# A nanobody against a Fusobacterium DUF1871 protein

On the DUF1871 domain-containing protein from Fusobacterium, the nanobody studied here covers a surface of helices and loops. Aliphatic side chains lead into an acidic stretch, and a later segment adds a mixture of aromatic and small residues.

Target sequence: MLKNKEELIKQNVQEVINSWDPIGLMNICPEDEYEPEINKIVEFIICNKNINKISLSEEIRKIFNFYFTSVYNSINEVEEDVASKILEKCKNIL

Starting nanobody: AVQLQASGGGFVQPGGSLRLSCAASGFTSGLLLMGWFRQAPGKEREFVSAIRLQIGRTYYADSVKGRFTISRDNSKNTVYLQMNSLRAEDTATYYCAALGAVDGTRVLYLYWGQGTQVTVSS

Structure prediction before any mutation:
Amino acid sequence: MLKNKEELIKQNVQEVINSWDPIGLMNICPEDEYEPEINKIVEFIICNKNINKISLSEEIRKIFNFYFTSVYNSINEVEEDVASKILEKCKNIL
Amino acid sequence: AVQLQASGGGFVQPGGSLRLSCAASGFTSGLLLMGWFRQAPGKEREFVSAIRLQIGRTYYADSVKGRFTISRDNSKNTVYLQMNSLRAEDTATYYCAALGAVDGTRVLYLYWGQGTQVTVSS
């Protein structure tokens, strides 16, 4: 049961992150290009009470800045939109 | 100037092994990912394998999983493709590719090396 909820959250996060594709990896590699980042986002969602658009957007920014240090261009409005889409997709499972 | 220097191609019998290498230079602002594509005559270029250099995450096409292994030497900006259990369908020109940035820019481009021929035949 817990494993199924985590898998559903991961599917939703993956769908949003792969569609966003901020680095352009999806044109080069097959699926799972952002799996390390997706896993960190999922971990944050599972481990944090009272998650909201702002706290999730801040974590997404932190993760992508860490993994893509010299090339990630942070834009607050974009990251907030990404966080909003994730939360909307997950509202029936959180 | 950006250069991708690939080597290690050749002729081999089915079941044999080859090791490709690709050295990258000129990526002064960051080198994120390196990998291999291949193209057989009359076919589209297809993905083979890649590695994210900072974290070591590897990617493989289904057709090569369990037979090919990509690895890196970050001190030399070099990747290797160990190709085992080679089959006739692995015959192709293999192209090294790199995703990186140059000259202080944050813009990523995909760069291609010259191909190296791999021929698997009896």

Numbering is sequential along each chain and follows no antibody scheme. Residues belong to the binder unless assigned to the target. Every structure and binding effect described here is computed rather than measured.

At the start, CDR2 faces the acidic stretch, where R52 and R57 form salt bridges with target E37 and E35, respectively. CDR1 meets target F68 and S70, CDR3 leucines touch target I28 and V71, and framework F47 rests on target C29 and P30. Each trial edits the best design so far, called the template, and is compared with it.

## Trial 1: R106T

R106T, in CDR3, is predicted to be neutral. The arginine only grazes the target loop from S70 to N73, while threonine packs against target V71. Trading a loosely placed charge for a small contact seems to matter little, and the template is unchanged.

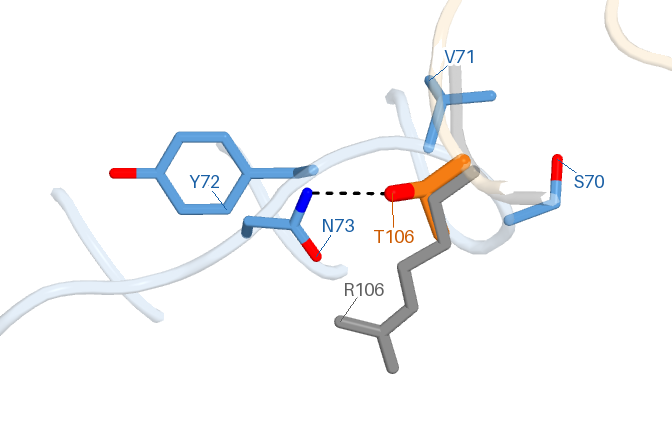
R106T beside target S70, V71, Y72 and N73, with the old side chain gray, the new one orange and target residues blue. These views use one predicted model apiece and draw its polar contacts as dashes; the text goes by what most predictions agree on, which may be fewer bonds.

## Trial 2: R57K+Y59R

The CDR2 pair R57K+Y59R is predicted to leave binding about the same. K57 still touches target P36 but loses arginine's salt bridge to target E35 and hydrogen bond to the target D32 backbone. R59 gives up tyrosine's contact with target C29 and bond to the target E33 backbone, gaining salt bridges to target D32 and E33. Gains and losses may cancel, and neither edit is kept.

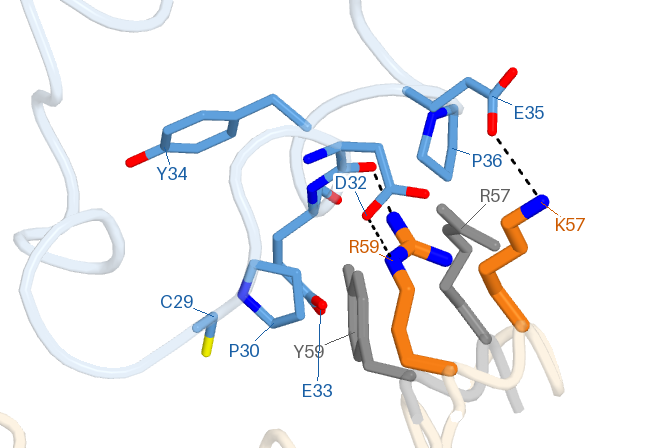
R57K+Y59R with target C29, D32, E33, E35 and P36.

## Trial 3: Q54K+L108P

Q54K+L108P is predicted to strengthen binding. In CDR2, a glutamine that hardly reaches the target becomes a lysine that hydrogen-bonds to target T69 and the target F66 backbone. In CDR3, proline preserves leucine's contact with target V71, which L32 now touches too. The new bonds are a plausible cause, although proline may also help by stiffening its loop. Both edits enter the template.

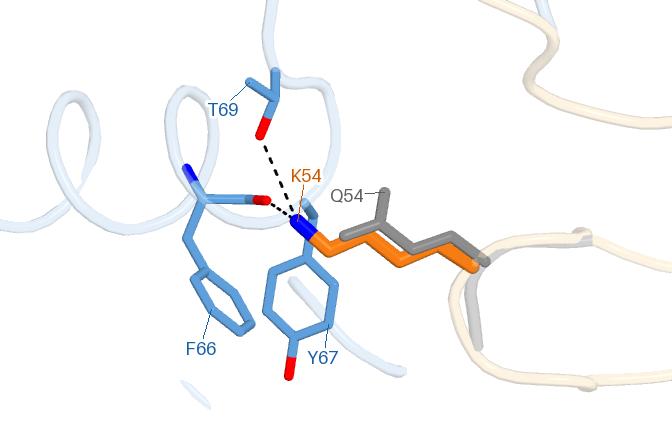
Q54K with target F66, Y67 and T69.

## Trial 4: R57Y

R57Y, in CDR2, is predicted to be beneficial and is carried forward. Tyrosine lies against target E35 and P36 as arginine does, but the salt bridge disappears, as does the bond from R52 to the target E33 backbone. These losses do not explain the gain. One possibility is that an aromatic face fits the target's proline ring better than a flexible chain does.

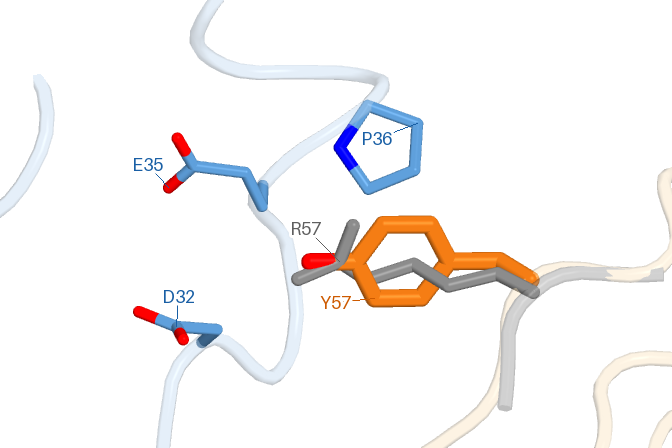
R57Y with target D32, E35 and P36.

## Trial 5: Y59K+R106M

Together, Y59K+R106M are predicted to destabilize the complex. Y59 covers target C29, D32 and E33 and bonds to the backbone of the last, whereas lysine offers only a hydrogen bond to the target E31 backbone. M106 exchanges a bond to the target S70 backbone for packing on target S70 and V71, and R52 regains its backbone bond. Lost aromatic packing is a likely cost, though the edits are not separated. The template stands.

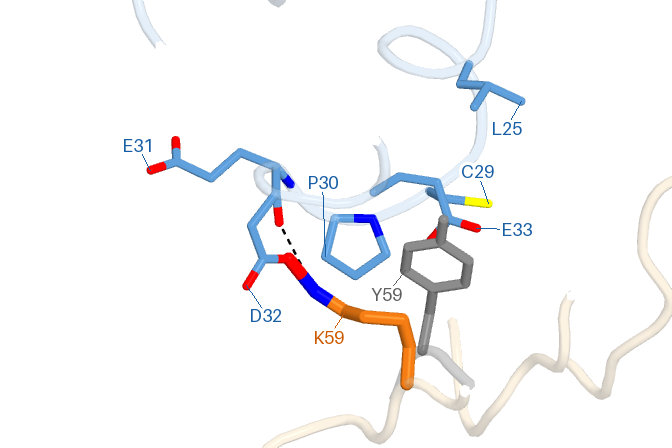
Y59K with target C29, E31, D32 and E33.

## Trial 6: L99Y+D103P

In CDR3, L99Y+D103P is predicted to stabilize the complex. Leucine reaches only target I28, while tyrosine spreads over target I23, L25 and I28 and hydrogen-bonds to the target I23 backbone. A ring with a polar tip seems well suited to this aliphatic patch. Position 103 makes no lasting contact before or after, so any effect of proline is probably indirect.

Elsewhere, F37 and L110 leave target I28, K54 settles against target F66, and R106 moves its backbone bond from target S70 to target Y72. Both edits join the template.

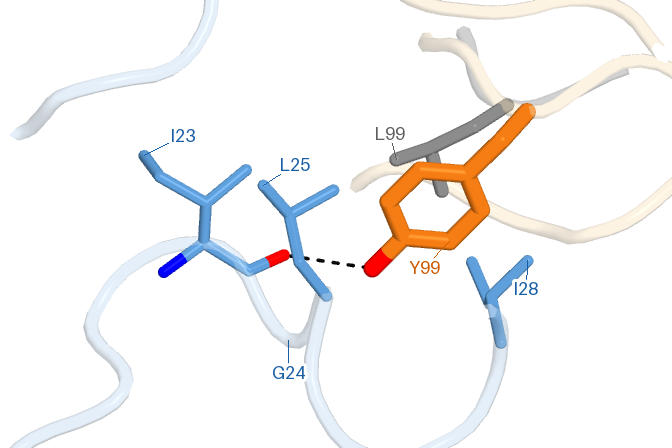
L99Y with target I23, G24, L25 and I28.

## Trial 7: G30K

The predicted effect of G30K, in CDR1, is neutral. Glycine skims target S70 and V71, while lysine packs against target S70 and adds a backbone hydrogen bond with it. P108 meanwhile loses target V71, which may offset the gain. The edit is not adopted.

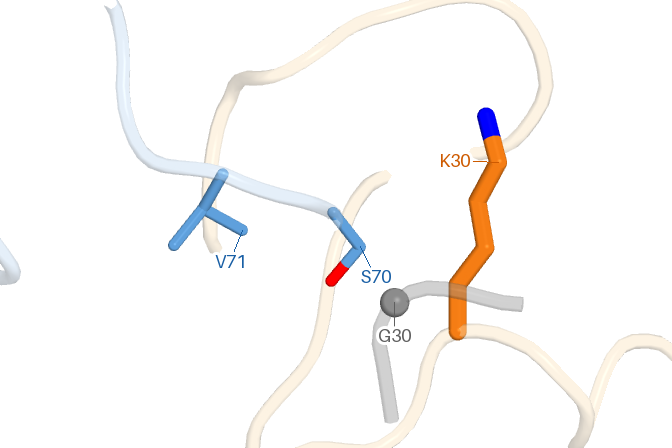
G30K with target S70 and V71.

## Trial 8: K54Q+Y99L

K54Q+Y99L, which restores two starting residues, is predicted to weaken binding. Glutamine loses the hydrogen bonds to target F66 and T69, and leucine retreats to target I28 alone. L110 returns to target I28 and R106 bonds to target N73, apparently without making up the difference. Both introduced prolines remain, so K54, Y99 or both matter in their own right. The template keeps them.

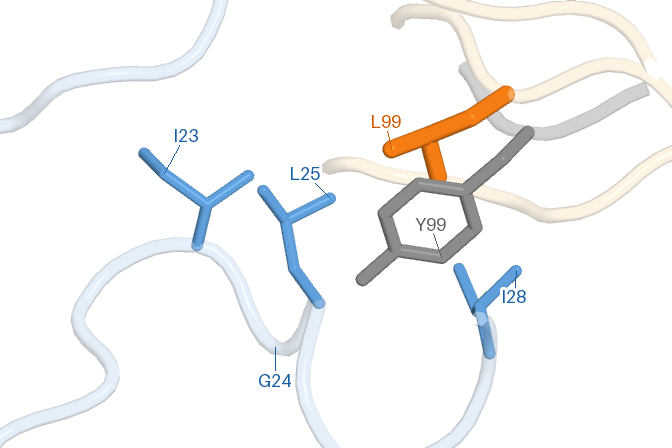
Y99L with target I23, G24, L25 and I28.

## Trial 9: R52Y+Y99W

R52Y+Y99W is predicted to be strongly deleterious and is discarded. It removes both the arginine that pairs with target E37 and the tyrosine that bonds to the target I23 backbone. The nanobody can no longer be placed reliably on the target, so the new contacts are unknown and neither edit can be singled out.

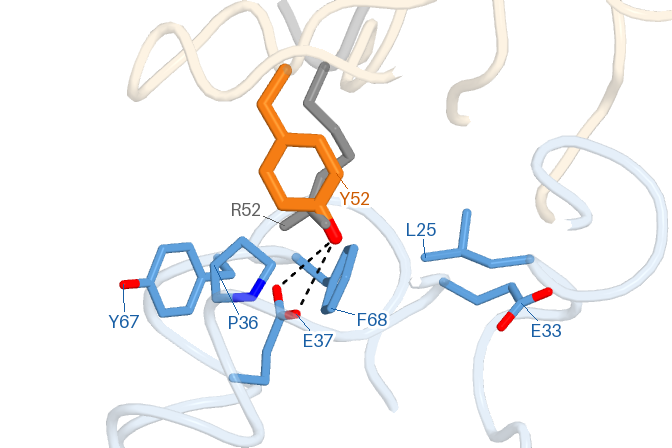
R52Y with target E33, E37, Y67 and F68.

## Trial 10: K54L+Y57N

With K54L+Y57N, binding is predicted to weaken. Leucine keeps contact with target Y67, but its side chain cannot hydrogen-bond to target F66 or T69. Asparagine holds target P36 and lets go of target E35. Y59 also loses target C29, while R52 regains its backbone bond and Y99 adds target G24. Reduced CDR2 contact probably dominates, and the template is retained.

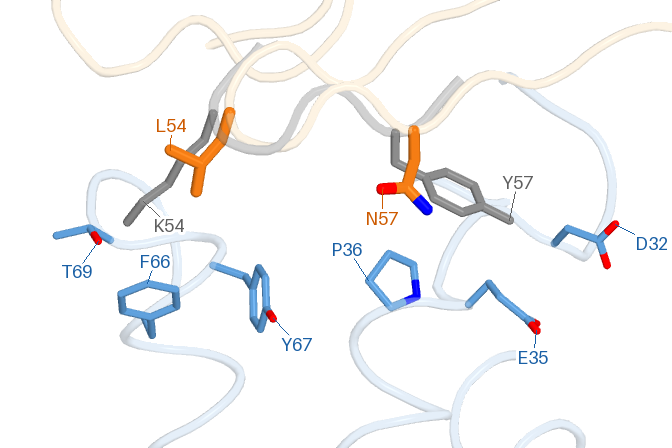
K54L+Y57N with target E35, P36, F66, Y67 and T69.

## Trial 11: S29H+Y99W

S29H+Y99W is predicted to destabilize the complex. In CDR1, histidine loses serine's faint contact with target S70. Tryptophan, though larger than tyrosine, touches only target I28 and makes no bond to target I23, and P108 slips off target V71. The contacts suggest that aromatic bulk alone is insufficient at position 99. Neither edit is kept.

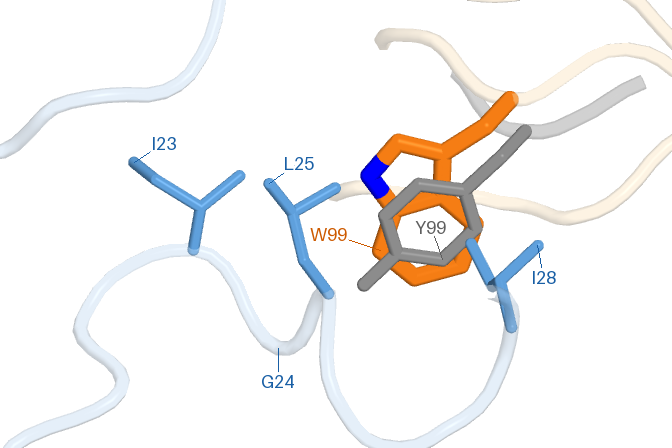
Y99W with target I23, G24, L25 and I28.

## Trial 12: R52G

R52G is predicted to weaken binding greatly. Arginine forms a salt bridge with target E37 and leans on target F68, while glycine has no persistent contact. This single edit suggests that R52 is an anchor, its charged tip and long side chain serving neighbouring acidic and aromatic groups. It stays in the template.

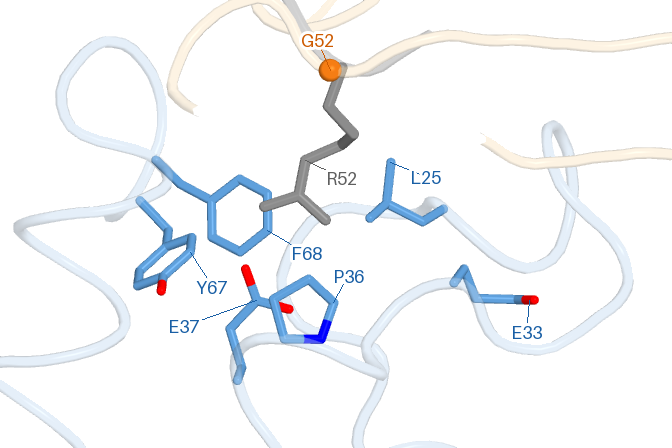
R52G with target E33, E37, Y67 and F68.

## Trial 13: P108Y

P108Y, in CDR3, is predicted to be deleterious. Tyrosine retains the contact with target V71, bonds to that residue's backbone and also reaches target I23, so the contacts do not account for the result. Proline may support a favorable loop shape, and the template keeps it.

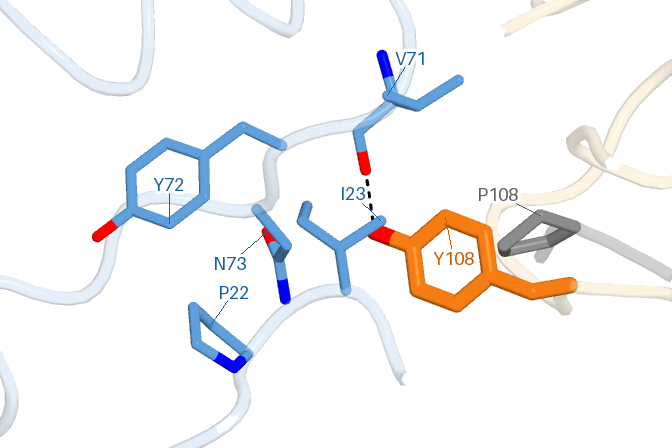
P108Y with target I23, V71 and Y72.

## Trial 14: S29Q+Y99I

A large destabilization is predicted for S29Q+Y99I. Glutamine, like serine, only brushes target S70. Isoleucine keeps target L25 and I28 but loses both the packing and the hydrogen bond at target I23. New contacts from F37, R52 and R106 do not appear to compensate. Position 99 is the likelier source of the loss, though it is not isolated, and both edits are dropped.

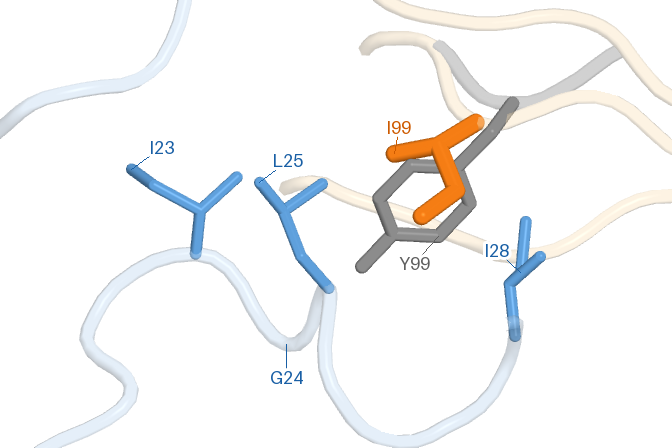
Y99I with target I23, G24, L25 and I28.

## Trial 15: K54D

K54D is predicted to weaken binding. Aspartate loses the bonds to target F66 and T69 and scarcely meets target Y67. It is probably too short, and unlike lysine it cannot donate a hydrogen bond to a backbone carbonyl. The template retains K54.

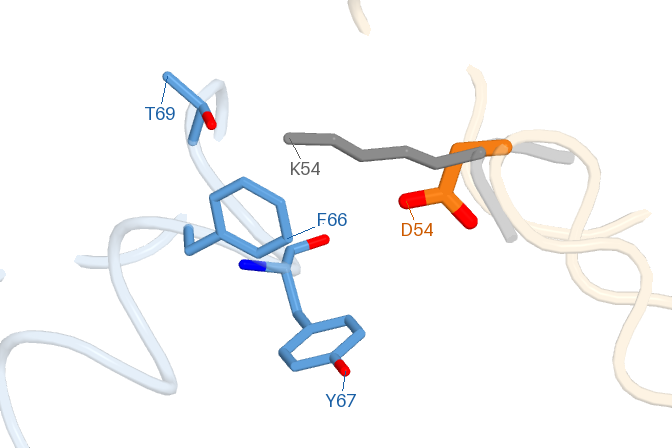
K54D with target F66, Y67 and T69.

## Trial 16: K54G+Y99L

The pair K54G+Y99L is predicted to be deleterious and is set aside. Glycine gives up target F66, Y67 and T69, and leucine again reaches only target I28. F37 and L110 close in on that same residue, and R106 gains a backbone hydrogen bond with target N73. As in trial 8, such secondary contacts seem a poor substitute.

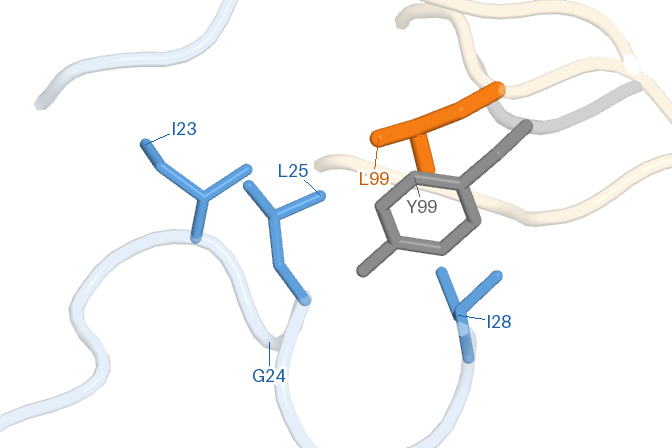
Y99L with target I23, G24, L25 and I28.

## Trial 17: Y99S

Y99S is predicted to destabilize the complex severely. Serine makes only glancing contact with target I28 and loses target I23 and L25. This isolates the importance of position 99: a hydroxyl seems of little use without the ring that covers the patch and carries it to the target backbone. Y99 stays.

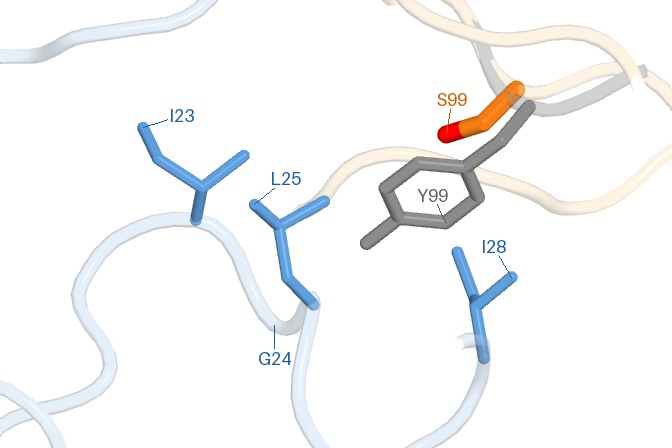
Y99S with target I23, G24, L25 and I28.

## Trial 18: L32W+Y59R

For L32W+Y59R, binding is predicted to weaken sharply. In CDR1, tryptophan touches target F68 and V71, as leucine does. R59 loses target C29, D32 and the bond to the target E33 backbone, but forms a salt bridge with target E33. R52 and Y57 gain polar contacts too. The contacts do not explain so large a loss. Since Y59R is tolerated alongside R57K on an earlier template, crowding by tryptophan is possible but unproven. Neither edit is kept.

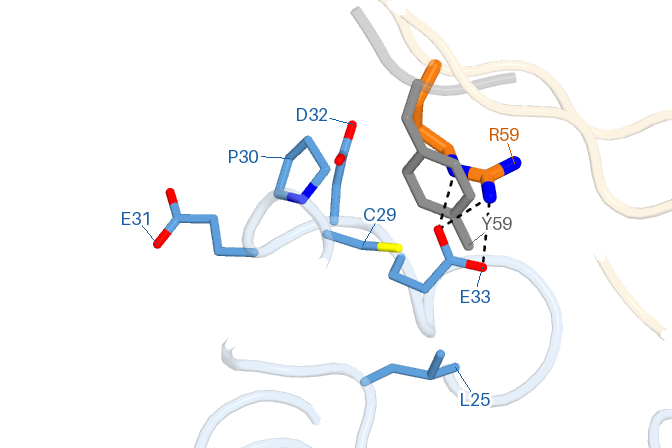
Y59R with target C29, D32 and E33.

## The final design

The best design is the template from trial 6, carrying Q54K+R57Y+L99Y+D103P+L108P. It is predicted to bind far better than the starting nanobody, and its interface is modelled with confidence.

Final sequence: AVQLQASGGGFVQPGGSLRLSCAASGFTSGLLLMGWFRQAPGKEREFVSAIRLKIGYTYYADSVKGRFTISRDNSKNTVYLQMNSLRAEDTATYYCAAYGAVPGTRVPYLYWGQGTQVTVSS

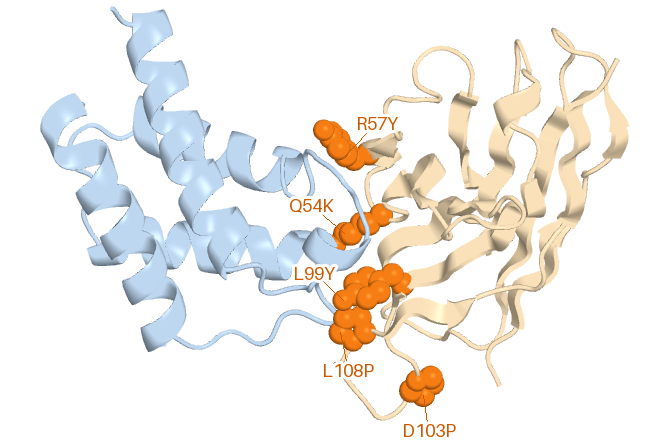
The final complex, with the target pale blue, the binder pale orange and side chains that differ from the start as orange spheres.

## What this target wants from a binder

The predictions favor two anchors: arginine at 52, against target E37 and F68, and tyrosine at 99, covering target I23, L25 and I28 while bonding to the backbone. At 54 they favor a long hydrogen-bond donor, lysine, that reaches target F66 and T69.

Along the acidic stretch, the favored design lays tyrosines at 57 and 59 on the surface, and extra salt bridges bring no dependable predicted gain. L32 and P108 supply compact nonpolar contacts with target V71. F47 and I55 add further packing, though neither is tested by an edit, and positions 30 and 106 each tolerate a substitution.

The predictions argue against shrinking either anchor, replacing Y99 with other hydrophobic residues, or putting an acid at 54. They also disfavor a bulky aromatic at 108 and, less certainly, at 32 or the loss of the ring at 59. Added contacts alone do not ensure stronger predicted binding.